# Fitting a nanobody to 7,8-dihydroneopterin aldolase

A tyrosine sits on a helix of the target, 7,8-dihydroneopterin aldolase, offering a ring to pack against and a hydroxyl for hydrogen bonding. Around it lie nonpolar side chains, glutamates, an asparagine and the C-terminal tail.

Target sequence: MLTIHLHKLLFHAHHGLYEEEKLLGNNFEVDISIKHQPITEKITSLEQTTNYAMVYKLVKQRMQQPTLLLETLAQEICEMILYNFMHAEEVSITIKKLNPPINNFHGSVGITFDLKRSSINPL

Starting nanobody: QLQLVESGGGLVQAGGSMRLSCAASRNIFLYLVGWHRQAPGKQRELVAKIAIIHPKYADSVKGRFTISRDNTKNTVYLQMNSLKVEDTAVYYCAARRLNRPELYWGQGTQVTVSS

Predicted complex (target, then binder):
């Protein structure tokens, strides 16, 4: 089983429920794992795998669209990856909000969402 | 709410070509999009869809029709070549946002293929 990782993707974005988050934004750290099942053949071309540069472009575009819940954002990113990259069987995303506007809070908050191809609906 | 407007239909001779366009009222990046058709006396059927990695086509149109999308113009296209009389139908653009149940339809555009 091949797994493609995008580690520690950094974004400034305006996700969240609070007005200060919508106005000022927050810094986010995103980690993505894409499980890919190549046939027993040797991988020699980009068509046999998932183009991580294109995955990054997709993720960046979605991260630029303000979203109220990180859970919604994570679910939609996983769906976008599965619908656009045929070799991806499973996708896992972790999204961390690095300085959440929570009084007396030291750390980050985040979510992880996992999605299998078997769980997405066709059109 | 997403609005879809088809254009490009009309009358064409068998063996000819035609391109249909579907203009969306907003960015369609988060949408699964496709074309359906309904011939007289028949049920509406899928013709082509795209937004999975590869386009998918009905067997009756494979090799003759090509679906594409231009996200910068919020537009979906259907290039129809080697047209047959049995391709005569009203063609509908359809879209569904990821993780939403709602399916949006355009008004349809008539394609008539004469022999």
């Amino acid at each position: 089983m091949l797994t493609i990782h995008l580690h520690k993707l950094l974004f400034h974005a305006h996700h969240g429920l609070y007005e200060e988050e919508k106005l000022l934004g927050n810094n986010f750290e995103v980690d993505i794992s894409i499980k890919h099942q190549p046939i027993t053949e040797k991988i020699t071309s980009l068509e046999q795998t998932t183009n991580y540069a294109m995955v990054y472009k997709l993720v960046k575009q979605r991260m630029q669209q303000p979203t109220l819940l990180l859970e919604t954002l994570a679910q939609e990113i996983c769906e976008m990856i599965l619908y656009n990259f045929m070799h991806a069987e499973e996708v896992s995303i972790t999204i961390k909000k690095l300085n959440p506007p929570i009084n007396n809070f030291h750390g980050s908050v985040g979510i992880t969402f996992d999605l299998k191809r078997s769980s997405i609906n066709p059109l | 709410q997403l609005q879809l407007v088809e254009s490009g239909g009309g009358l064409v001779q068998a063996g000819g070509s035609m391109r249909l366009s579907c203009a969306a009222s907003r960015n369609i990046f988060l949408y699964l999009v496709g074309w359906h058709r309904q011939a007289p006396g028949k049920q509406r059927e899928l013709v082509a869809k795209i937004a999975i990695i590869h386009p998918k086509y009905a067997d009756s149109v494979k090799g003759r029709f090509t679906i594409s999308r231009d996200n910068t113009k919020n537009t979906v296209y259907l290039q129809m070549n080697s047209l047959k009389v049995e391709d005569t139908a009203v063609y509908y653009c359809a879209a569904r946002r990821l993780n939403r149940p709602e399916l949006y339809w355009g008004q349809g555009t008539q394609v008539t293929v004469s022999s």

All structures here, and all verdicts on binding, are computed rather than measured. Numbering runs sequentially along each chain, without an antibody scheme. Each candidate makes substitutions in the template, the best binder so far.

Initially, binder Phe29, Leu30 and Leu98 gather around target Met80, while binder Leu32 and Leu98 touch the tyrosine, Tyr83.

## 1. p.Asn99Gly

According to the structural model, p.Asn99Gly leaves binding essentially unaffected. In the binder's CDR3, Asn99 hydrogen-bonds to target Gln75 and rests against Glu79. Glycine has no side chain, and its backbone bonds to target Asn121 instead. The pose shifts, and new CDR1 contacts may offset losses that include a salt bridge to target Glu76. The template stays.

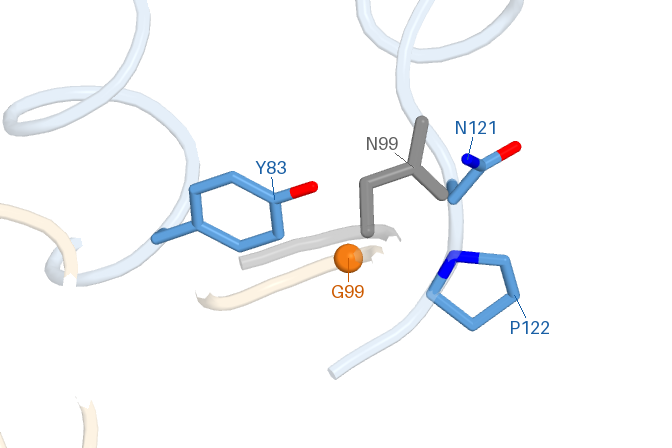
p.Asn99Gly near target Tyr83, Asn121 and Pro122 (blue), with the old residue gray, the new one orange and the old binder overlaid on the new pose. These views use one predicted model apiece and draw its polar contacts as dashes; some don't hold up in repeat predictions, and the text doesn't count them.

## 2. p.Lys56Glu

The binder is modified through p.Lys56Glu, and its predicted affinity rises sharply. Lys56, in CDR2, has no steady target contact. Glutamate only grazes target Met86, while binder Ala51 settles against target Tyr83. The charge reversal may matter, but these contacts hardly explain so large a gain. This candidate becomes the template.

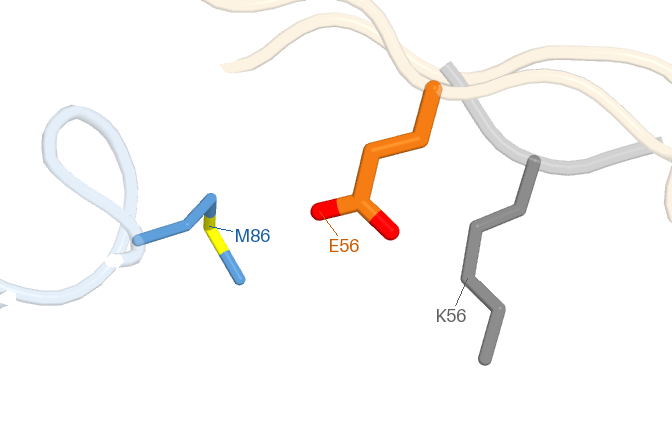
p.Lys56Glu beside target Met86.

## 3. p.Arg96Trp

With p.Arg96Trp, the binder is expected to bind far less tightly. Arg96, in CDR3, hydrogen-bonds to target Tyr83 and the backbone of Asn121. Tryptophan leans on target Leu123 instead, and binder Leu32 leaves Tyr83. In this template, the ring's packing appears a poor exchange for arginine's polar contacts, and the substitution is dropped.

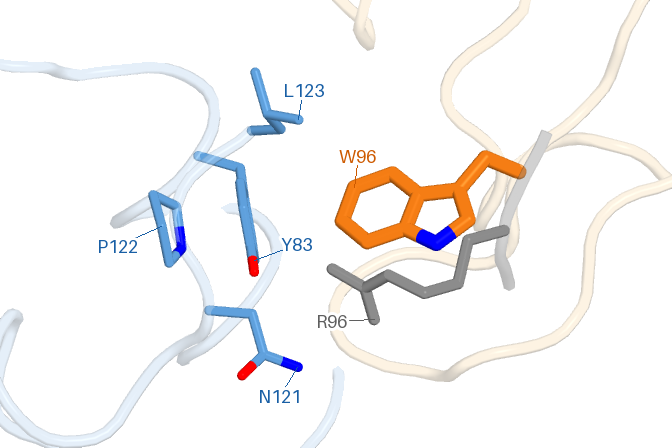
p.Arg96Trp with target Tyr83, Asn121, Pro122 and Leu123.

## 4. p.Val33Leu

The p.Val33Leu variant is predicted to keep roughly the template's affinity. Either side chain at this CDR1 position merely brushes target Leu123, so the extra carbon probably has little to bury itself against. Val33 stays.

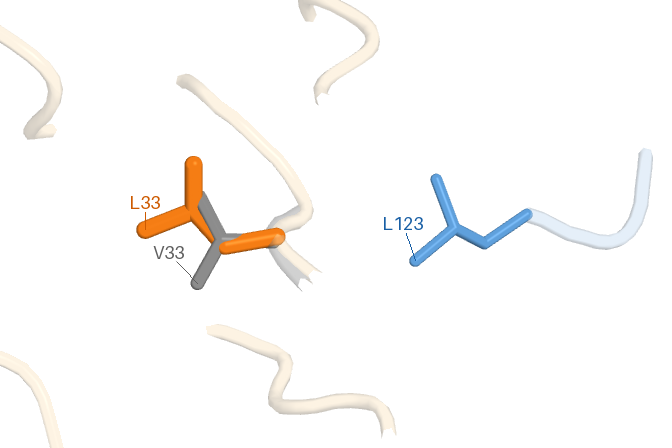
p.Val33Leu beside target Leu123.

## 5. p.Phe29Asn + p.Val33Ala

The p.Phe29Asn + p.Val33Ala change seems to hurt predicted binding. In CDR1, Phe29 lies against target Gln61 and Gln65, whereas asparagine offers a hydrogen bond to Gln65. Ala33, like valine, just reaches target Leu123, and binder Ile53 loses target Phe85. Removing the broad aromatic surface is a plausible cost, though neither substitution is isolated. Neither is kept.

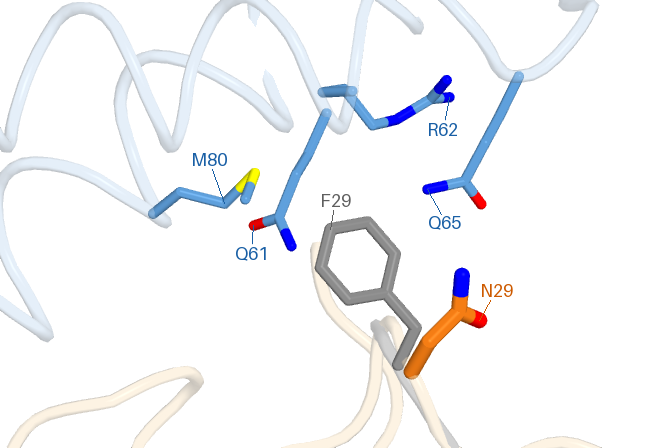
p.Phe29Asn among target Gln61, Arg62, Gln65 and Met80.

## 6. p.Leu32Tyr + p.Arg97Lys

According to the structural model, p.Leu32Tyr + p.Arg97Lys greatly decreases binding. Tyr32 in CDR1 keeps leucine's contact with target Tyr83 and adds Leu123. In CDR3, Arg97 forms a salt bridge with target Glu76, despite the like charge of target Arg62 nearby, but lysine finds no stable partner. Conserving a charge need not conserve a contact. The lost bridge, the added bulk or both could be responsible, and the template stands.

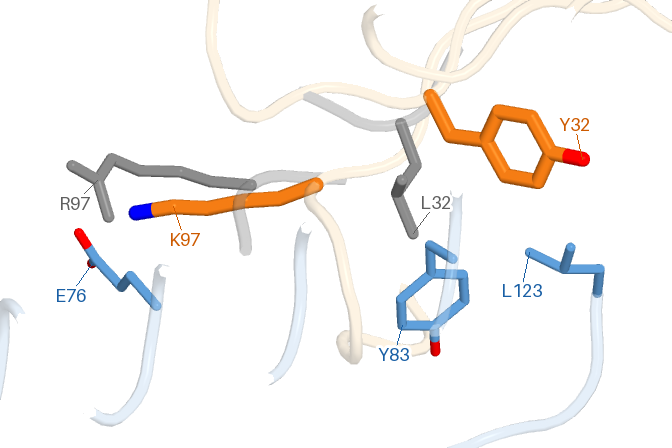
p.Leu32Tyr + p.Arg97Lys with target Glu76, Tyr83 and Leu123.

## 7. p.Ala51Arg + p.Asn99Arg

The binder is modified through p.Ala51Arg + p.Asn99Arg, and its computed affinity falls steeply. In the template, CDR2's Ala51 touches target Tyr83, and binder Asn99 engages target Gln75, Glu76 and Glu79. The candidate cannot be placed with confidence, so there are no new contacts to interpret. Crowding by the long, charged side chains is only a guess. The pair is discarded.

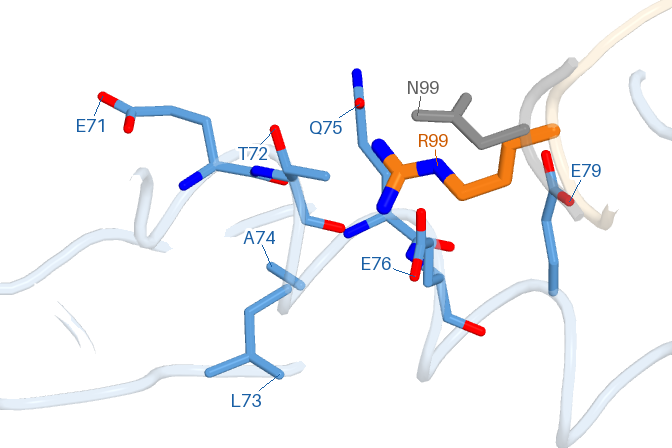
p.Asn99Arg overlaid on the template's pose, near target Gln75, Glu76 and Glu79.

## 8. p.Gly34Leu

With p.Gly34Leu, the binder is expected to bind more tightly. Gly34, in CDR1, grazes target Leu123, yet leucine makes no lasting target contact. Elsewhere, binder Phe29 and Leu30 gain target Met80, and binder Asn99 gains a hydrogen bond to target Glu79. Binder Leu30 lets go of target Arg62, as Leu32 and Arg96 do of Tyr83.

The effect is probably indirect, with leucine perhaps filling space within the nanobody and adjusting its loops. This candidate becomes the template.

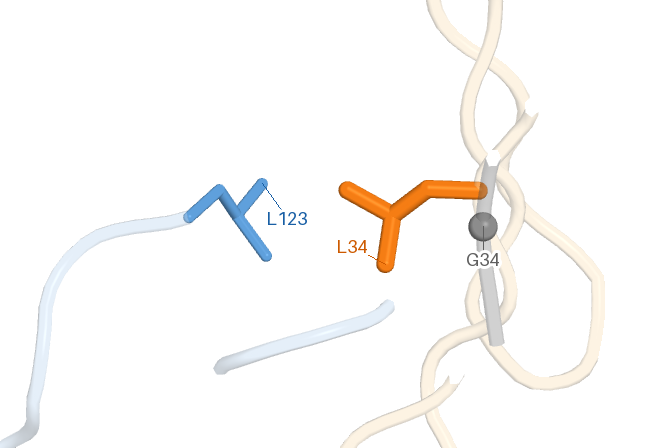
p.Gly34Leu shown with target Leu123.

## 9. p.Leu34Gly + p.Asn99Ser

The p.Leu34Gly + p.Asn99Ser variant is predicted to lose affinity. By now, binder Asn99 links the target's helix and tail, hydrogen-bonding with Glu79, Tyr83 and Asn121 and touching Ile120. Serine contacts only Gln75, Glu76 and Glu79. Gly34 again skims target Leu123, and binder Phe29 and Leu30 lose target Met80. That fits an undoing of the previous gain, although serine may contribute. The template is unchanged.

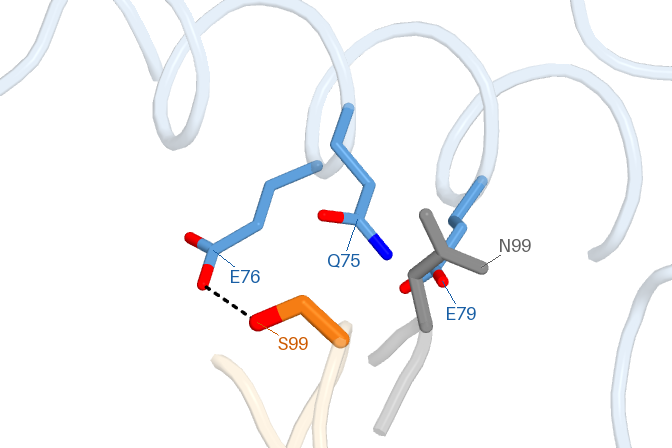
p.Asn99Ser near target Gln75, Glu76 and Glu79, with the old binder overlaid on the new pose.

## 10. p.Ile52Asn + p.Pro55Thr

The p.Ile52Asn + p.Pro55Thr change seems to help modelled binding. In CDR2, Ile52 touches target Leu58 and Met80 and bonds through its backbone to Asn84. Asparagine gives up Met80, keeps the rest, and adds packing and a side-chain hydrogen bond to Asn84. Amides pair well because each can donate and accept.

Position 55 has no steady target contact before or after, though removing proline could relax the loop, and binder Glu56 now meets target Leu123. The substitutions enter the template together.

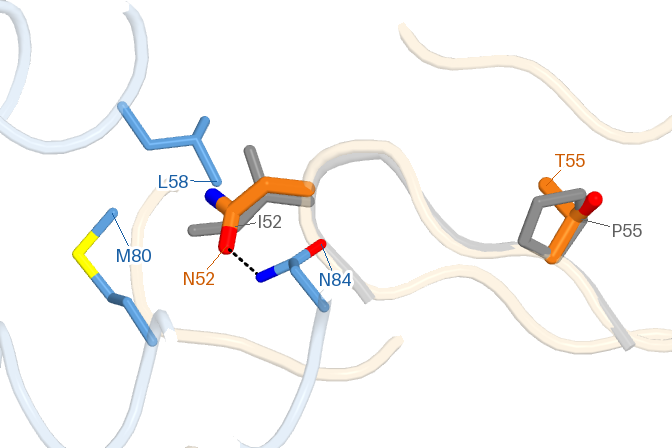
p.Ile52Asn + p.Pro55Thr with target Leu58, Met80 and Asn84.

## 11. p.Pro101Thr

According to the structural model, p.Pro101Thr leaves binding about the same. Proline and threonine both make only glancing contact with target Asn121, suggesting that this CDR3 position lies at the rim of the interface. Pro101 stays.

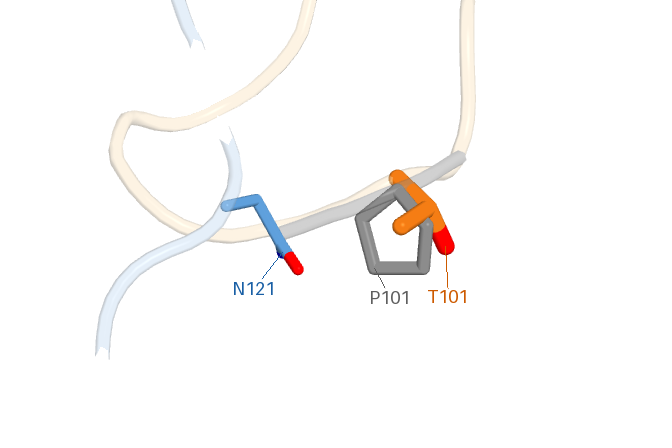
p.Pro101Thr beside target Asn121.

## 12. p.Arg97Leu + p.Asn99Thr

The binder is modified through p.Arg97Leu + p.Asn99Thr, and its predicted affinity falls. Uncharged leucine cannot replace Arg97's salt bridge to target Glu76 and finds no steady contact. Threonine rests on target Glu79 but lacks Asn99's hydrogen bonds and its reach to Tyr83 and the tail. Binder Arg96 also loses its bond to target Pro122. Either substitution could account for the decline, and neither is kept.

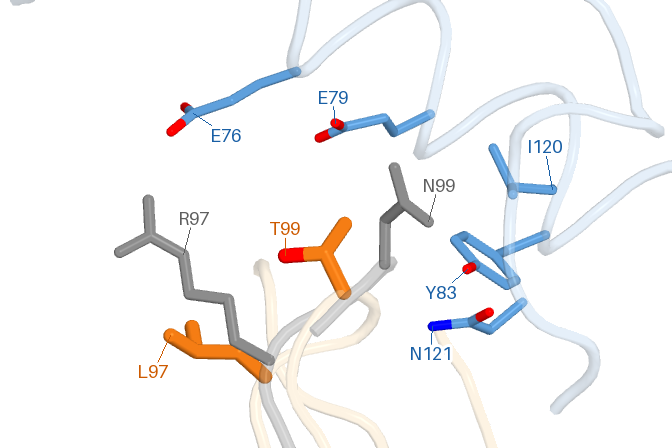
p.Arg97Leu + p.Asn99Thr with target Glu76, Glu79, Tyr83, Ile120 and Asn121.

## 13. p.Leu32Trp

With p.Leu32Trp, the binder is expected to bind less tightly. Tryptophan retains leucine's contact with target Leu123 and adds Tyr83, but binder Ala51 and Glu56 lose Tyr83 and Leu123, respectively. The large ring may displace its neighbors, a reading also compatible with the tyrosine in candidate 6. Leu32 remains.

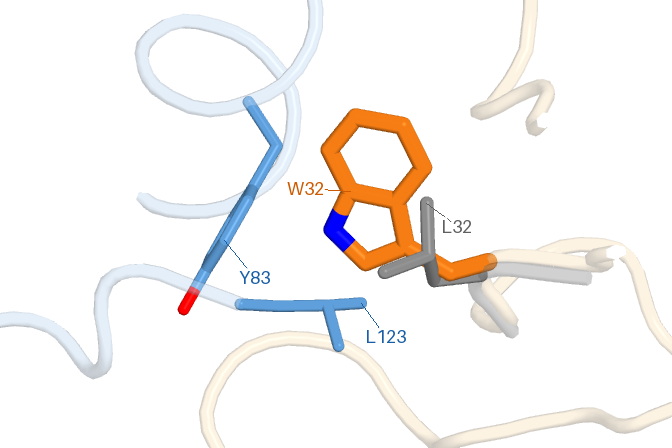
p.Leu32Trp beside target Tyr83 and Leu123.

## 14. p.Pro101Arg

The p.Pro101Arg variant is predicted to keep about the same affinity. Arginine lies against target Asn121, which proline only brushes. As with threonine, the position seems too peripheral to matter much, even with closer contact. The template stands.

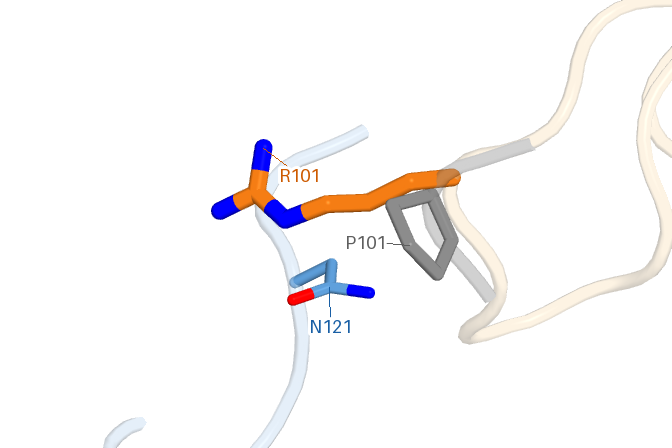
p.Pro101Arg beside target Asn121.

## 15. p.Asn99Arg

The p.Asn99Arg change seems to hurt computed binding. Arginine preserves the packing against target Glu79, Tyr83 and Ile120, forms a salt bridge with Glu79 and bonds to the backbone of Ser119. However, the position loses its hydrogen bonds to target Tyr83 and Asn121, and binder Ala51 leaves Tyr83. The fit of the compact amide appears to outweigh a new charge pair in this template, so Asn99 stays.

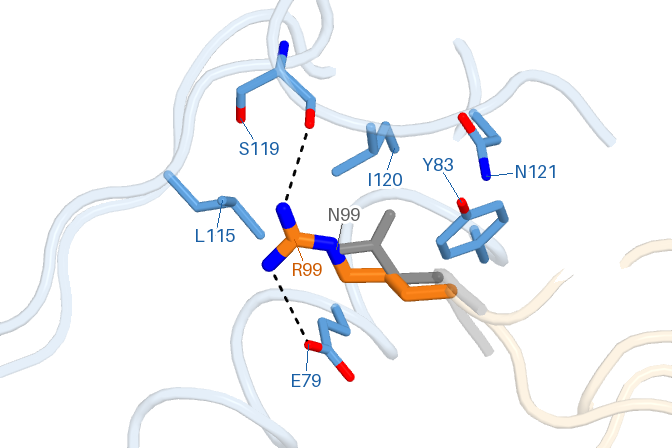
p.Asn99Arg among target Glu79, Tyr83, Ser119, Ile120 and Asn121.

## 16. p.Lys49Trp + p.Glu56Tyr

According to the structural model, p.Lys49Trp + p.Glu56Tyr decreases binding. Both original CDR2 residues touch target Leu123, and Lys49 also hydrogen-bonds to its backbone. Trp49 keeps only the packing, while Tyr56 has no stable contact. Binder Arg96 gains bonds to target Tyr83 and Asn121, apparently without making up the loss. The end of the target chain may prefer polar partners, but the substitutions cannot be judged separately. Both are dropped.

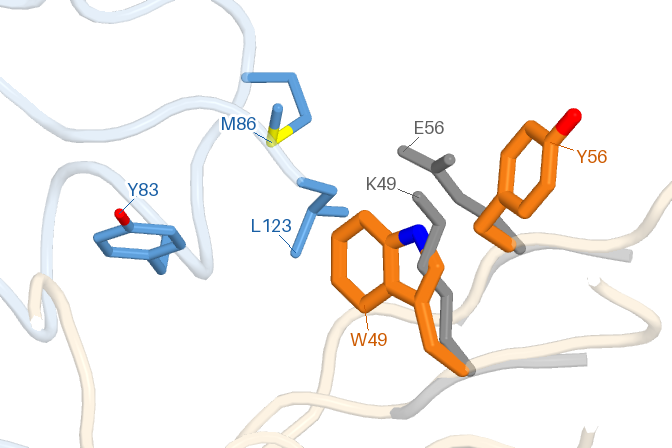
p.Lys49Trp + p.Glu56Tyr with target Tyr83, Met86 and Leu123.

## 17. p.Arg96Trp

The binder is modified through p.Arg96Trp, and its predicted affinity holds roughly steady. Arg96 now bonds to the backbone of target Pro122, and tryptophan trades this for packing across Tyr83, Asn121 and Leu123. In candidate 3, it replaced different hydrogen bonds and reached only Leu123, which may explain the heavy penalty there. A substitution's effect depends on its surroundings. With no clear gain, Arg96 stays.

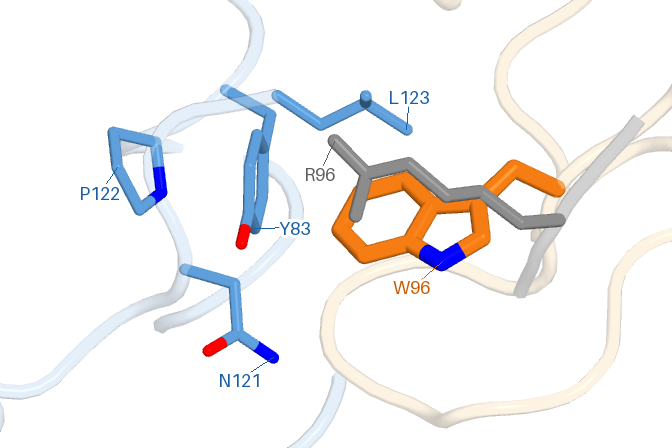
p.Arg96Trp among target Tyr83, Asn121, Pro122 and Leu123.

## 18. p.Asn52Leu

With p.Asn52Leu, the binder is expected to bind about as tightly. Leucine loses the side-chain hydrogen bond to target Asn84 but recovers Met80, keeping Leu58 and the backbone bond to Asn84. Nonpolar packing apparently compensates, which cautions against crediting candidate 10 to the amide alone. Asn52 is retained.

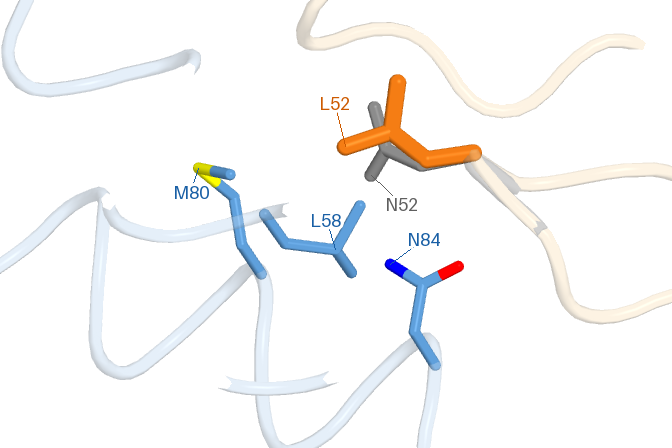
p.Asn52Leu with target Leu58, Met80 and Asn84.

## The final design

The overall best is candidate 10, which carries p.Gly34Leu + p.Ile52Asn + p.Pro55Thr + p.Lys56Glu. It is predicted to bind far better than the starting nanobody, and its interface is modelled with confidence.

Final sequence: QLQLVESGGGLVQAGGSMRLSCAASRNIFLYLVLWHRQAPGKQRELVAKIANIHTEYADSVKGRFTISRDNTKNTVYLQMNSLKVEDTAVYYCAARRLNRPELYWGQGTQVTVSS

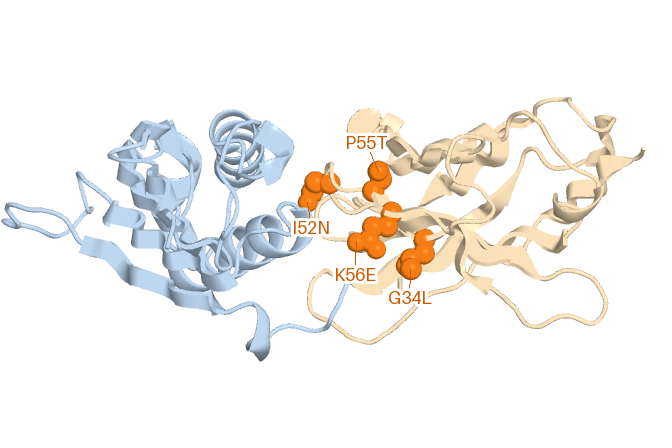
The final complex, with the target pale blue, the binder pale orange and side chains that differ from the start as orange spheres.

## What this target wants from a binder

The predictions favor nonpolar cover for target Met80 and Tyr83, supplied by the binder's aromatic Phe29, aliphatic Leu30 and Leu98, and small Ala51. The backbone of binder residues 52 to 54 bonds to target Asn84, while Ile53 lies against target Met54, Leu58 and Phe85. Position 52 accepts asparagine or leucine.

Around this center, they favor polar partners. Binder Arg97 and Arg100 pair with target Glu76 and Glu79, respectively, and the compact Asn99 links helix to tail. Binder Lys49 and Arg96 bond to the tail's backbone. Leucine at binder position 34 and glutamate at 56 are also favored, despite little direct contact, while position 101 tolerates varied side chains.

The predictions argue against a bulky aromatic at binder position 32 and against replacing Asn99 once it reaches the tail. Tryptophan at 96 is neutral at best. Removing Phe29 or Arg97, putting arginine at 51, and placing aromatics at 49 and 56 also look unfavorable, though that evidence comes only from paired substitutions.